The target is a putative anti-sigma factor antagonist from unclassified bacteria.

Target sequence: MELMIERDGARVNIKPEEEIHFDNYKEVEAAIVKEIEAGATEVSLDLSNVTTLYSMTLGMFNKIAAAISEKGGRFVLTNINSDIRKVMKATRLDKIITVR

Starting nanobody, numbered sequentially along the chain: QVQLVESGGGLVQAGDSLRVSCAGSGFSGDPPLMGWFRQAPGKEREFVASILHKVLIDYADSVRGRFTISRDNAESMMYLQMNSLKPEDTAVYYCAAGYSDDPDTANPNLYHYWGQGTQVTVSS

A model of the two together, with the target as the first chain:
Amino acid sequence: MELMIERDGARVNIKPEEEIHFDNYKEVEAAIVKEIEAGATEVSLDLSNVTTLYSMTLGMFNKIAAAISEKGGRFVLTNINSDIRKVMKATRLDKIITVR
Amino acid sequence: QVQLVESGGGLVQAGDSLRVSCAGSGFSGDPPLMGWFRQAPGKEREFVASILHKVLIDYADSVRGRFTISRDNAESMMYLQMNSLKPEDTAVYYCAAGYSDDPDTANPNLYHYWGQGTQVTVSS
């Protein structure tokens, strides 16, 4: 999976170039975790190329949110569509993840 | 009155593909949750796949990578594309719908309406 990564100090923006699927989501998770371990205090995941989520994708979001929150940082989702926004509300992930 | 009608079942050989469809009617507004379940003779009904709010998809482990659920709300249709079929996939396949936001979508109690099923038989 191709990821665009832009770093500005402790802020990192990651954009998958394709849909996040059950057979590639661990690559996205590993990339974000690596940035958190390297000291990122804000990680933004740009979902402009993502129209579908899987149950394991939500598990990944929850795990990332917990990991960065432990370090006082925050996990941000950007460019989500209205249907993804409904899922974030229904799962209460919008309470622990910033949606822009 | 709400109705769900499955179609597209049949007899195929192992390794074949088959697409089953579910036509819905009579809903007061589109249900946020739709899914597929299956029941083999003498076995309990089991979860196959679901889609919640058009975007959140879940699959049973036994079908992940082989089956694809999709939904066309404009035509009130749901589909299950079944590839690489195995004899173990032999079952009656039921579509189901629910007015639920609960993400535990493998739970059959979230589904308020059920179709009558379509038979899929996979021979070795």

The structures described here were modeled, so every effect on binding should be read as a prediction rather than a measurement.

The first trial, Asp101→Tyr in the nanobody's CDR3, was computed to be strongly unfavorable. The aspartate had only grazed the target's Ala90, and with tyrosine the complex could not be modeled with confidence. A large ring may have been hard to accommodate there, although so faint a contact did little to explain the loss. The starting design remained the reference, the design to be mutated and compared against.

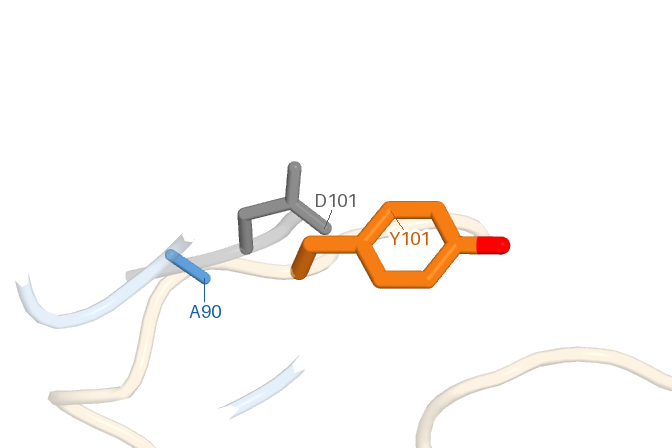
Asp101→Tyr beside the target's Ala90, with the old side chain in gray, the new one in orange and target residues in blue. The close-ups each come from a single predicted structure, whose polar contacts are dashed; the text follows the consensus of the predictions, so the two can differ.

Leu52→Asp, in CDR2, was also computed to be highly unfavorable. The leucine had just brushed the target's Val87, and the aspartate variant found no reliable binding position. Although the leucine contributed little direct contact, replacing it with a short, charged side chain may have removed nonpolar support for the loop.

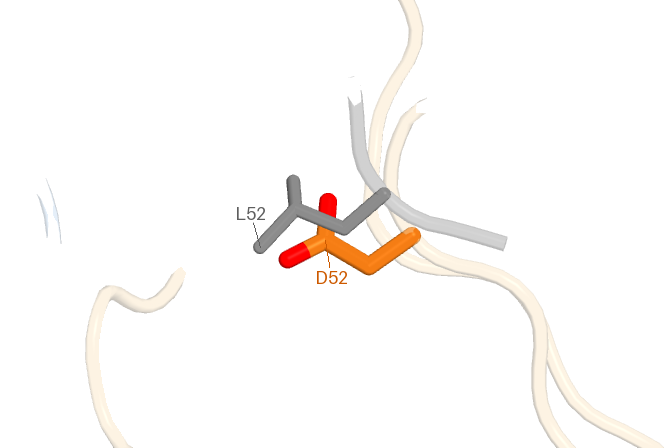
Leu52→Asp, with no target residue near enough to be drawn.

For Val55→Pro, also in CDR2, the computed effect was very unfavorable. The valine had rested against Asp83, Ile84 and Val87 in a target helix, while its backbone hydrogen-bonded to the backbone of Leu53 in a target loop. No dependable arrangement emerged with proline. Proline lacks an amide hydrogen and restricts the main chain, so it plausibly spoiled both the backbone pairing and the side-chain fit.

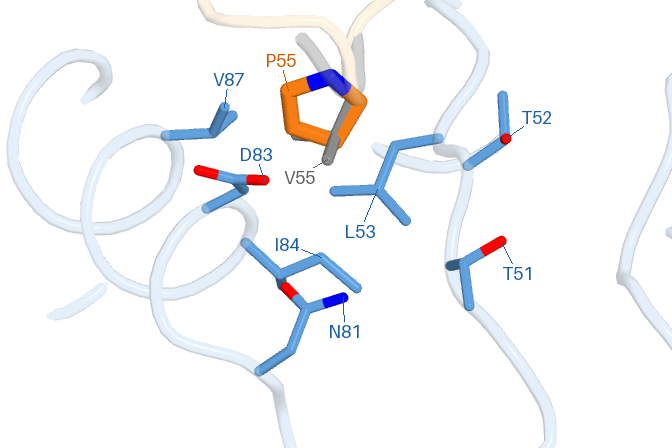
Val55→Pro among the target's Thr51, Thr52, Leu53, Asn81, Asp83, Ile84 and Val87.

Leu110→Asn, in CDR3, was computed to be favorable. Neither side chain kept steady contact with the target, but the nanobody's Asp101 now settled against the target's Ala90. The benefit was presumably indirect, perhaps a change in how CDR3 sat once a greasy residue became polar. This variant became the reference.

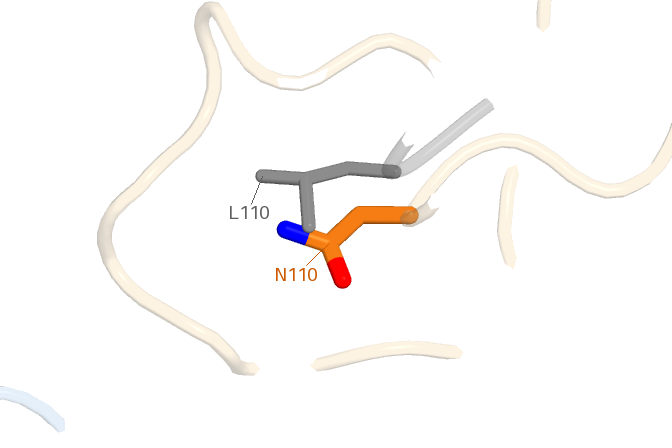
Leu110→Asn, shown without target residues because none lies close by.

The next trial, Pro103→Asn in CDR3, came out as unfavorable in the computation. In the reference, the proline lay against both Ala90 and Thr91 on the target helix, whereas asparagine retained only Thr91. A compact nonpolar ring probably suited the alanine's methyl group better than an amide did, and may also have stiffened the loop. The proline was kept.

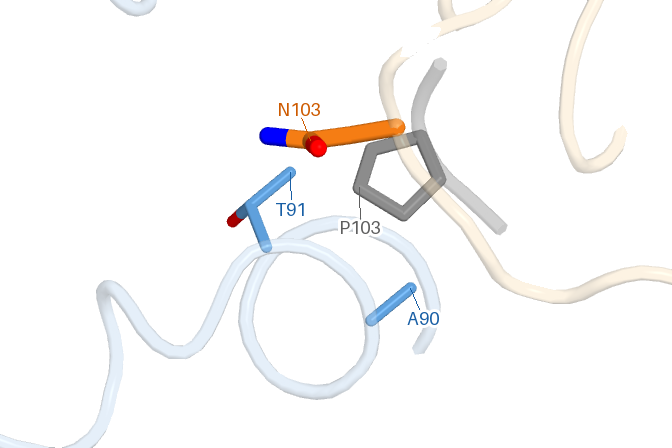
Pro103→Asn next to the target's Ala90 and Thr91.

With His53→Glu in CDR2, the computed outcome was strongly unfavorable. Both histidine and glutamate leaned on the target's Lys86 and Val87, so the contacts alone did not account for the difference. An acid beside a lysine might look attractive, but no salt bridge appeared. The flat histidine ring may have covered the valine and the lysine's hydrocarbon stem better than a flexible chain could.

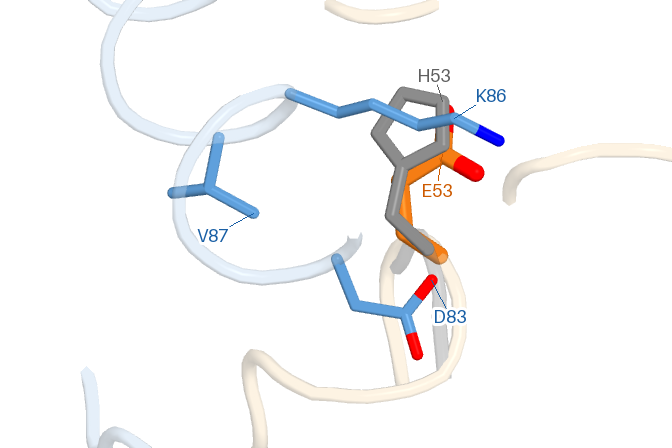
His53→Glu with the target's Asp83, Lys86 and Val87.

Leu56→Asn, in CDR2, was computed to be severely unfavorable. The leucine had nestled among the target's Leu53, Tyr54, Leu58 and Val87, a largely hydrophobic patch where the loop and helices meet. With asparagine, the nanobody's placement became uncertain. The residues are similar in shape, which suggested a chemical problem: an amide buried here would give up water and find few hydrogen-bonding partners in return.

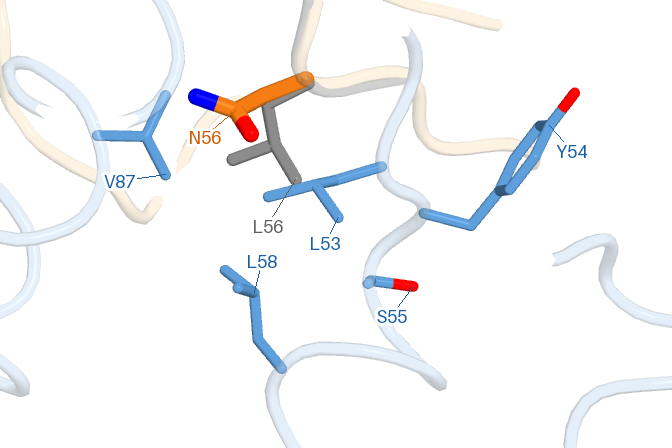
Leu56→Asn, with the variant laid onto the earlier design's pose, among the target's Leu53, Tyr54, Ser55, Leu58 and Val87.

The computed effect of Val55→Arg was heavily unfavorable. Arginine preserved the backbone hydrogen bond to the target's Leu53, still lay against its Asp83 and Ile84, and added a salt bridge to Asp83. Elsewhere, however, the nanobody's His53 lost the target's Val87, its Lys54 lost Asp83, and its Asp101 lost Ala90. The long side chain seemed to have gained its charge pair at the expense of the surrounding fit.

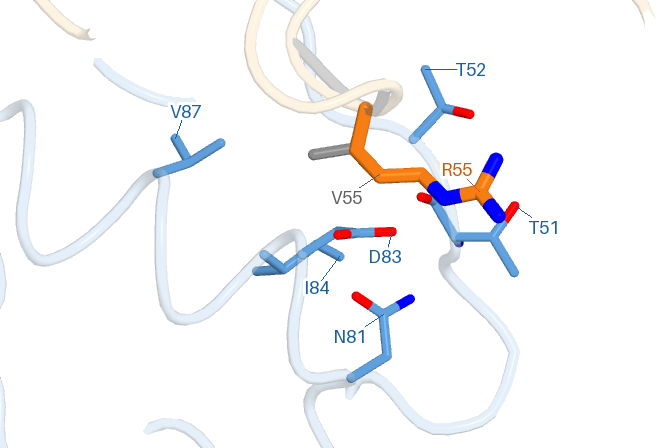
Val55→Arg surrounded by the target's Thr51, Thr52, Asn81, Asp83, Ile84 and Val87.

Val55→Leu was likewise computed to be very unfavorable. Leucine kept the backbone hydrogen bond and touched more of the target, adding Thr52, Leu53 and Val87 to the Asp83 and Ile84 that valine met in the reference. Yet the nanobody's Lys54 again came away from the target's Asp83, and its Asp101 from Ala90. Hydrophobicity alone was evidently not enough, and the site appeared to prefer valine's compact, beta-branched shape.

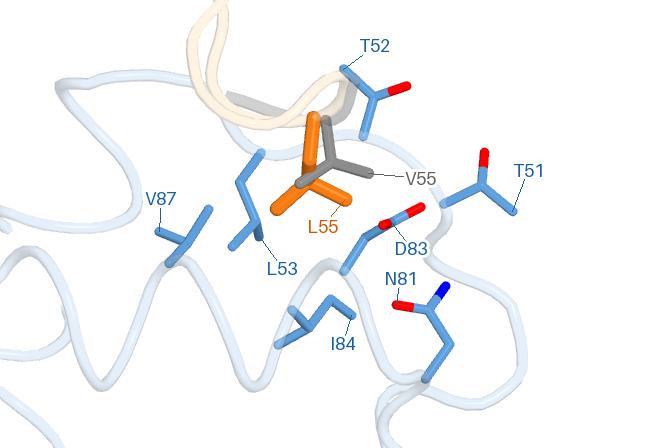
Val55→Leu with the target's Thr51, Thr52, Leu53, Asn81, Asp83, Ile84 and Val87 around it.

Lys54→Asn, in CDR2, was computed to be essentially neutral. The lysine had lain against the target's Asp83 without a salt bridge, and the shorter asparagine scarcely reached it. The nanobody's Asp101 also lost the target's Ala90. Neither contact therefore seemed decisive, and their loss was unlikely to be the whole explanation for the arginine and leucine results at position 55. The reference kept its lysine.

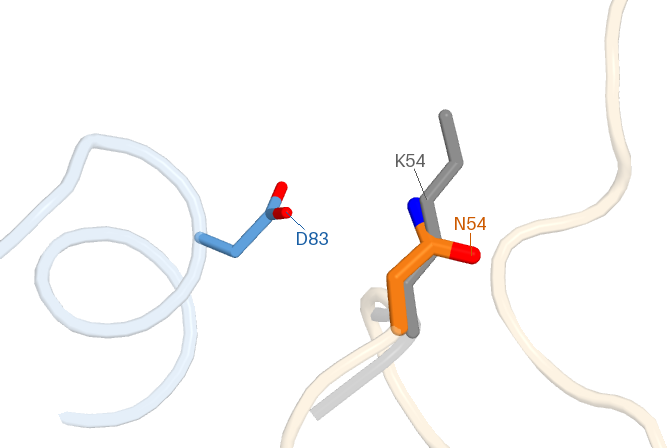
Lys54→Asn beside the target's Asp83.

His53→Gln gave a strongly unfavorable computed result. Like glutamate before it, glutamine stayed in contact with the target's Lys86 and Val87. Because a neutral amide also fared badly, negative charge could not be the common cause. The pair of results pointed to the histidine ring itself, whether for its packing or for shaping CDR2, although the contacts could not settle which.

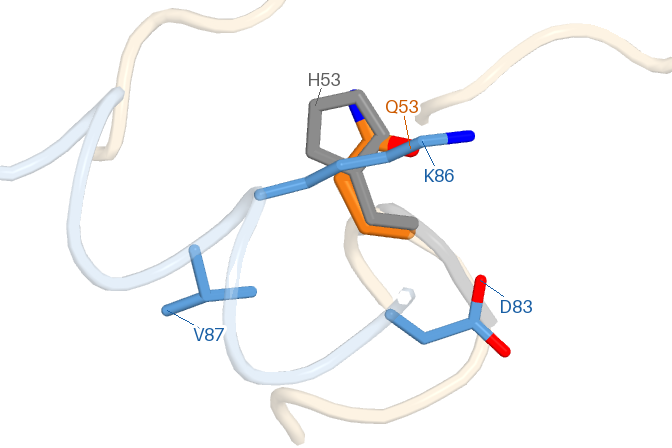
His53→Gln near the target's Asp83, Lys86 and Val87.

In the following trial, Asp58→Thr in CDR2 was computed to be favorable. The aspartate had hydrogen-bonded to the target's Ser55, which threonine only grazed, so the gain did not come from added contact. A carboxylate at the interface may have cost more in lost solvation than its hydrogen bond repaid, or threonine may have better suited an extended backbone. The mutation joined Asn110 in the new reference.

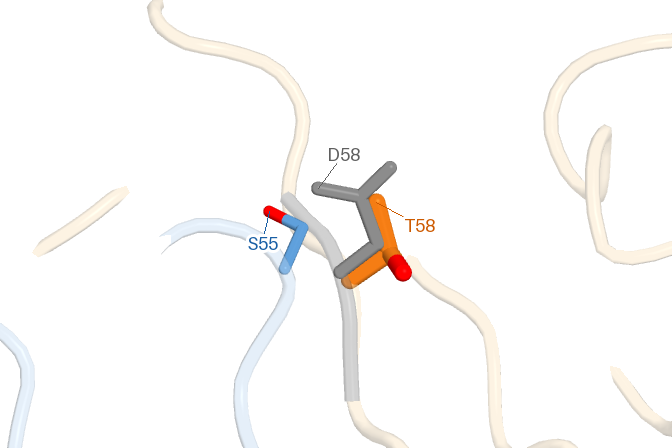
Asp58→Thr next to the target's Ser55.

Asn109→Gly, in CDR3, made no appreciable computed difference. Neither residue had any lasting contact with the target, and the loop apparently tolerated losing this side chain and gaining flexibility. The mutation was not carried forward.

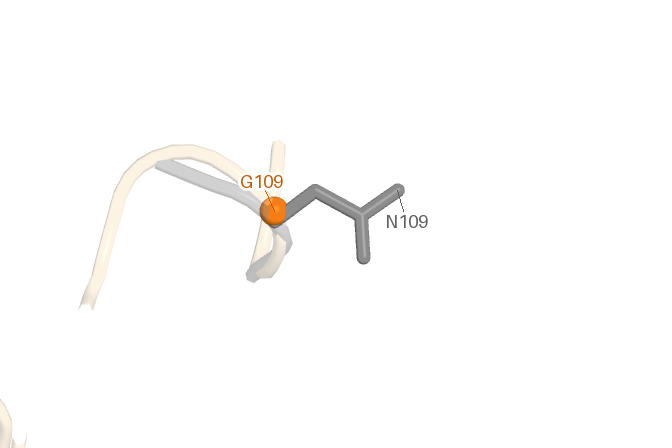
Asn109→Gly, with no target residue within drawing distance.

For Ile57→Leu in CDR2, the computed effect was about neutral. Both isomers rested on the target's Thr52 and Tyr54 and kept a backbone hydrogen bond to its Leu53. Leucine added a backbone bond to the target's Ser55, and the nanobody's Thr58 moved against that serine, but its Val55 lost the target's Val87. These shifts may have offset one another, and either aliphatic shape seemed acceptable. Isoleucine stayed in the reference.

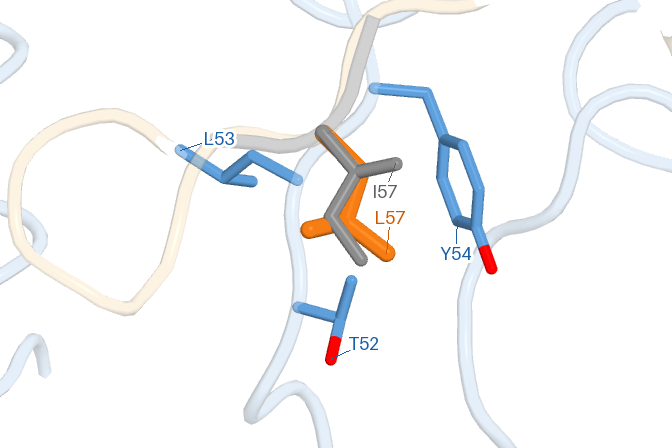
Ile57→Leu against the target's Thr52, Leu53 and Tyr54.

Val55→Asn was computed to be markedly unfavorable, a large loss. In this reference, the valine fitted among the target's Thr52, Asp83, Ile84 and Val87 and made its backbone bond to Leu53. The asparagine variant yielded no trustworthy model of the complex. Taken with proline, arginine and leucine, this suggested that the site needed a small nonpolar side chain on a backbone free to pair with the target.

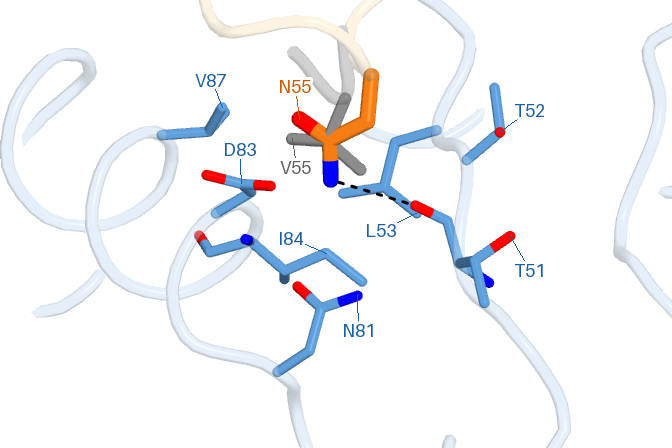
Val55→Asn amid the target's Thr51, Thr52, Leu53, Asn81, Asp83, Ile84 and Val87.

The computed outcome of Leu52→Phe was favorable. Where leucine had only skimmed the target's Val87, phenylalanine reached Ala90 and lay against it, although the nanobody's Val55 lost contact with Val87. The larger ring probably covered more of the helix's nonpolar face, a reading consistent with the poor result for aspartate at this position. The variant took over as the reference.

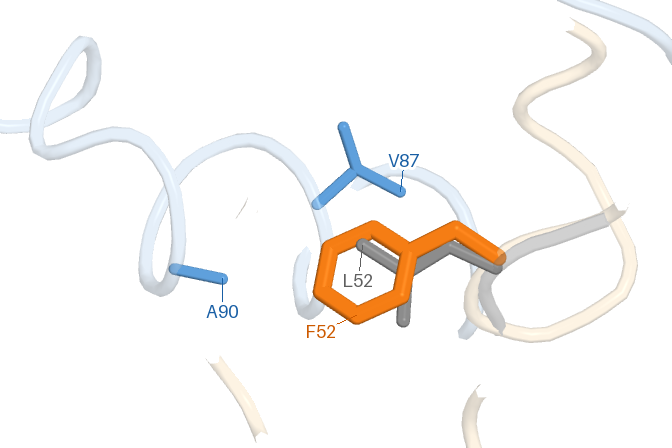
Leu52→Phe beside the target's Val87 and Ala90.

Tyr59→Ser, in CDR2, was computed to leave binding about unchanged. The tyrosine had packed against the target's Tyr54, while serine made no persistent contact. Meanwhile the nanobody's Val55 gained the target's Thr52, and its Thr58 gained Ser55. Either the aromatic contact was worth little or these adjustments compensated for it. The reference retained the tyrosine.

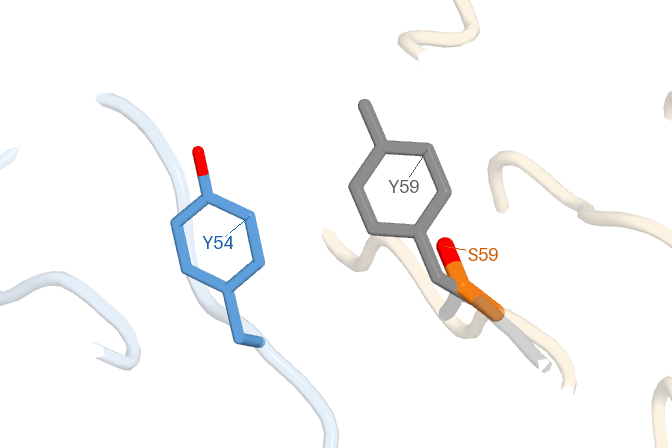
Tyr59→Ser with the target's Tyr54.

The best design overall carried Leu52→Phe, Asp58→Thr and Leu110→Asn. It was computed to be far more favorable than the starting nanobody, and its interface was modeled with confidence.

Final sequence: QVQLVESGGGLVQAGDSLRVSCAGSGFSGDPPLMGWFRQAPGKEREFVASIFHKVLITYADSVRGRFTISRDNAESMMYLQMNSLKPEDTAVYYCAAGYSDDPDTANPNNYHYWGQGTQVTVSS

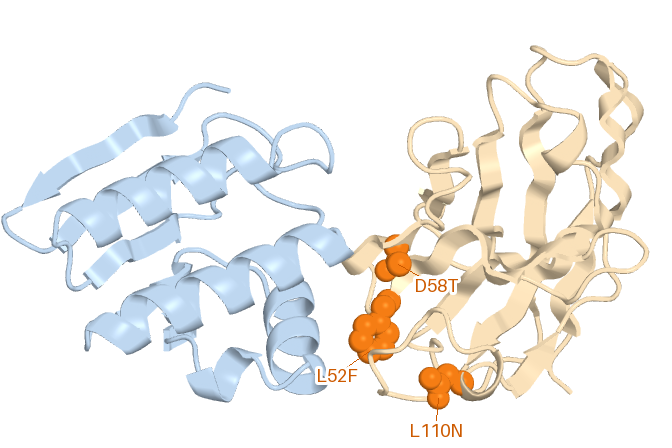
The whole final complex, with the target in pale blue, the nanobody in pale orange and the side chains that differ from the start as orange spheres.

For this target, the predictions favored an interface carried by CDR2. The backbone of the nanobody's Val55 and Ile57 paired with the target's Leu53, with Ile57 also bonding to Ser55. Binder position 55 needed valine's small branched side chain against the target's Asp83 and Ile84, and position 56 favored a hydrophobic leucine in the patch formed by the target's Leu53, Tyr54, Leu58 and Val87. Position 57 accepted either isoleucine or leucine. Along the target helix, rings were preferred: the nanobody's His53 on Lys86 and Val87, its Phe52 on Ala90, and its CDR3 Pro103 on Ala90 and Thr91.

At the margins, the predictions favored threonine over aspartate at binder position 58 and asparagine over leucine at 110, while positions 54, 59 and 109 tolerated the smaller residues tried. They argued against an acid at 52, flexible polar replacements for His53, asparagine at 56 or 103, tyrosine at 101, and any longer, polar or backbone-constraining residue at 55. A snug nonpolar fit around the paired backbones appeared to count for more than an added salt bridge or a side-chain hydrogen bond.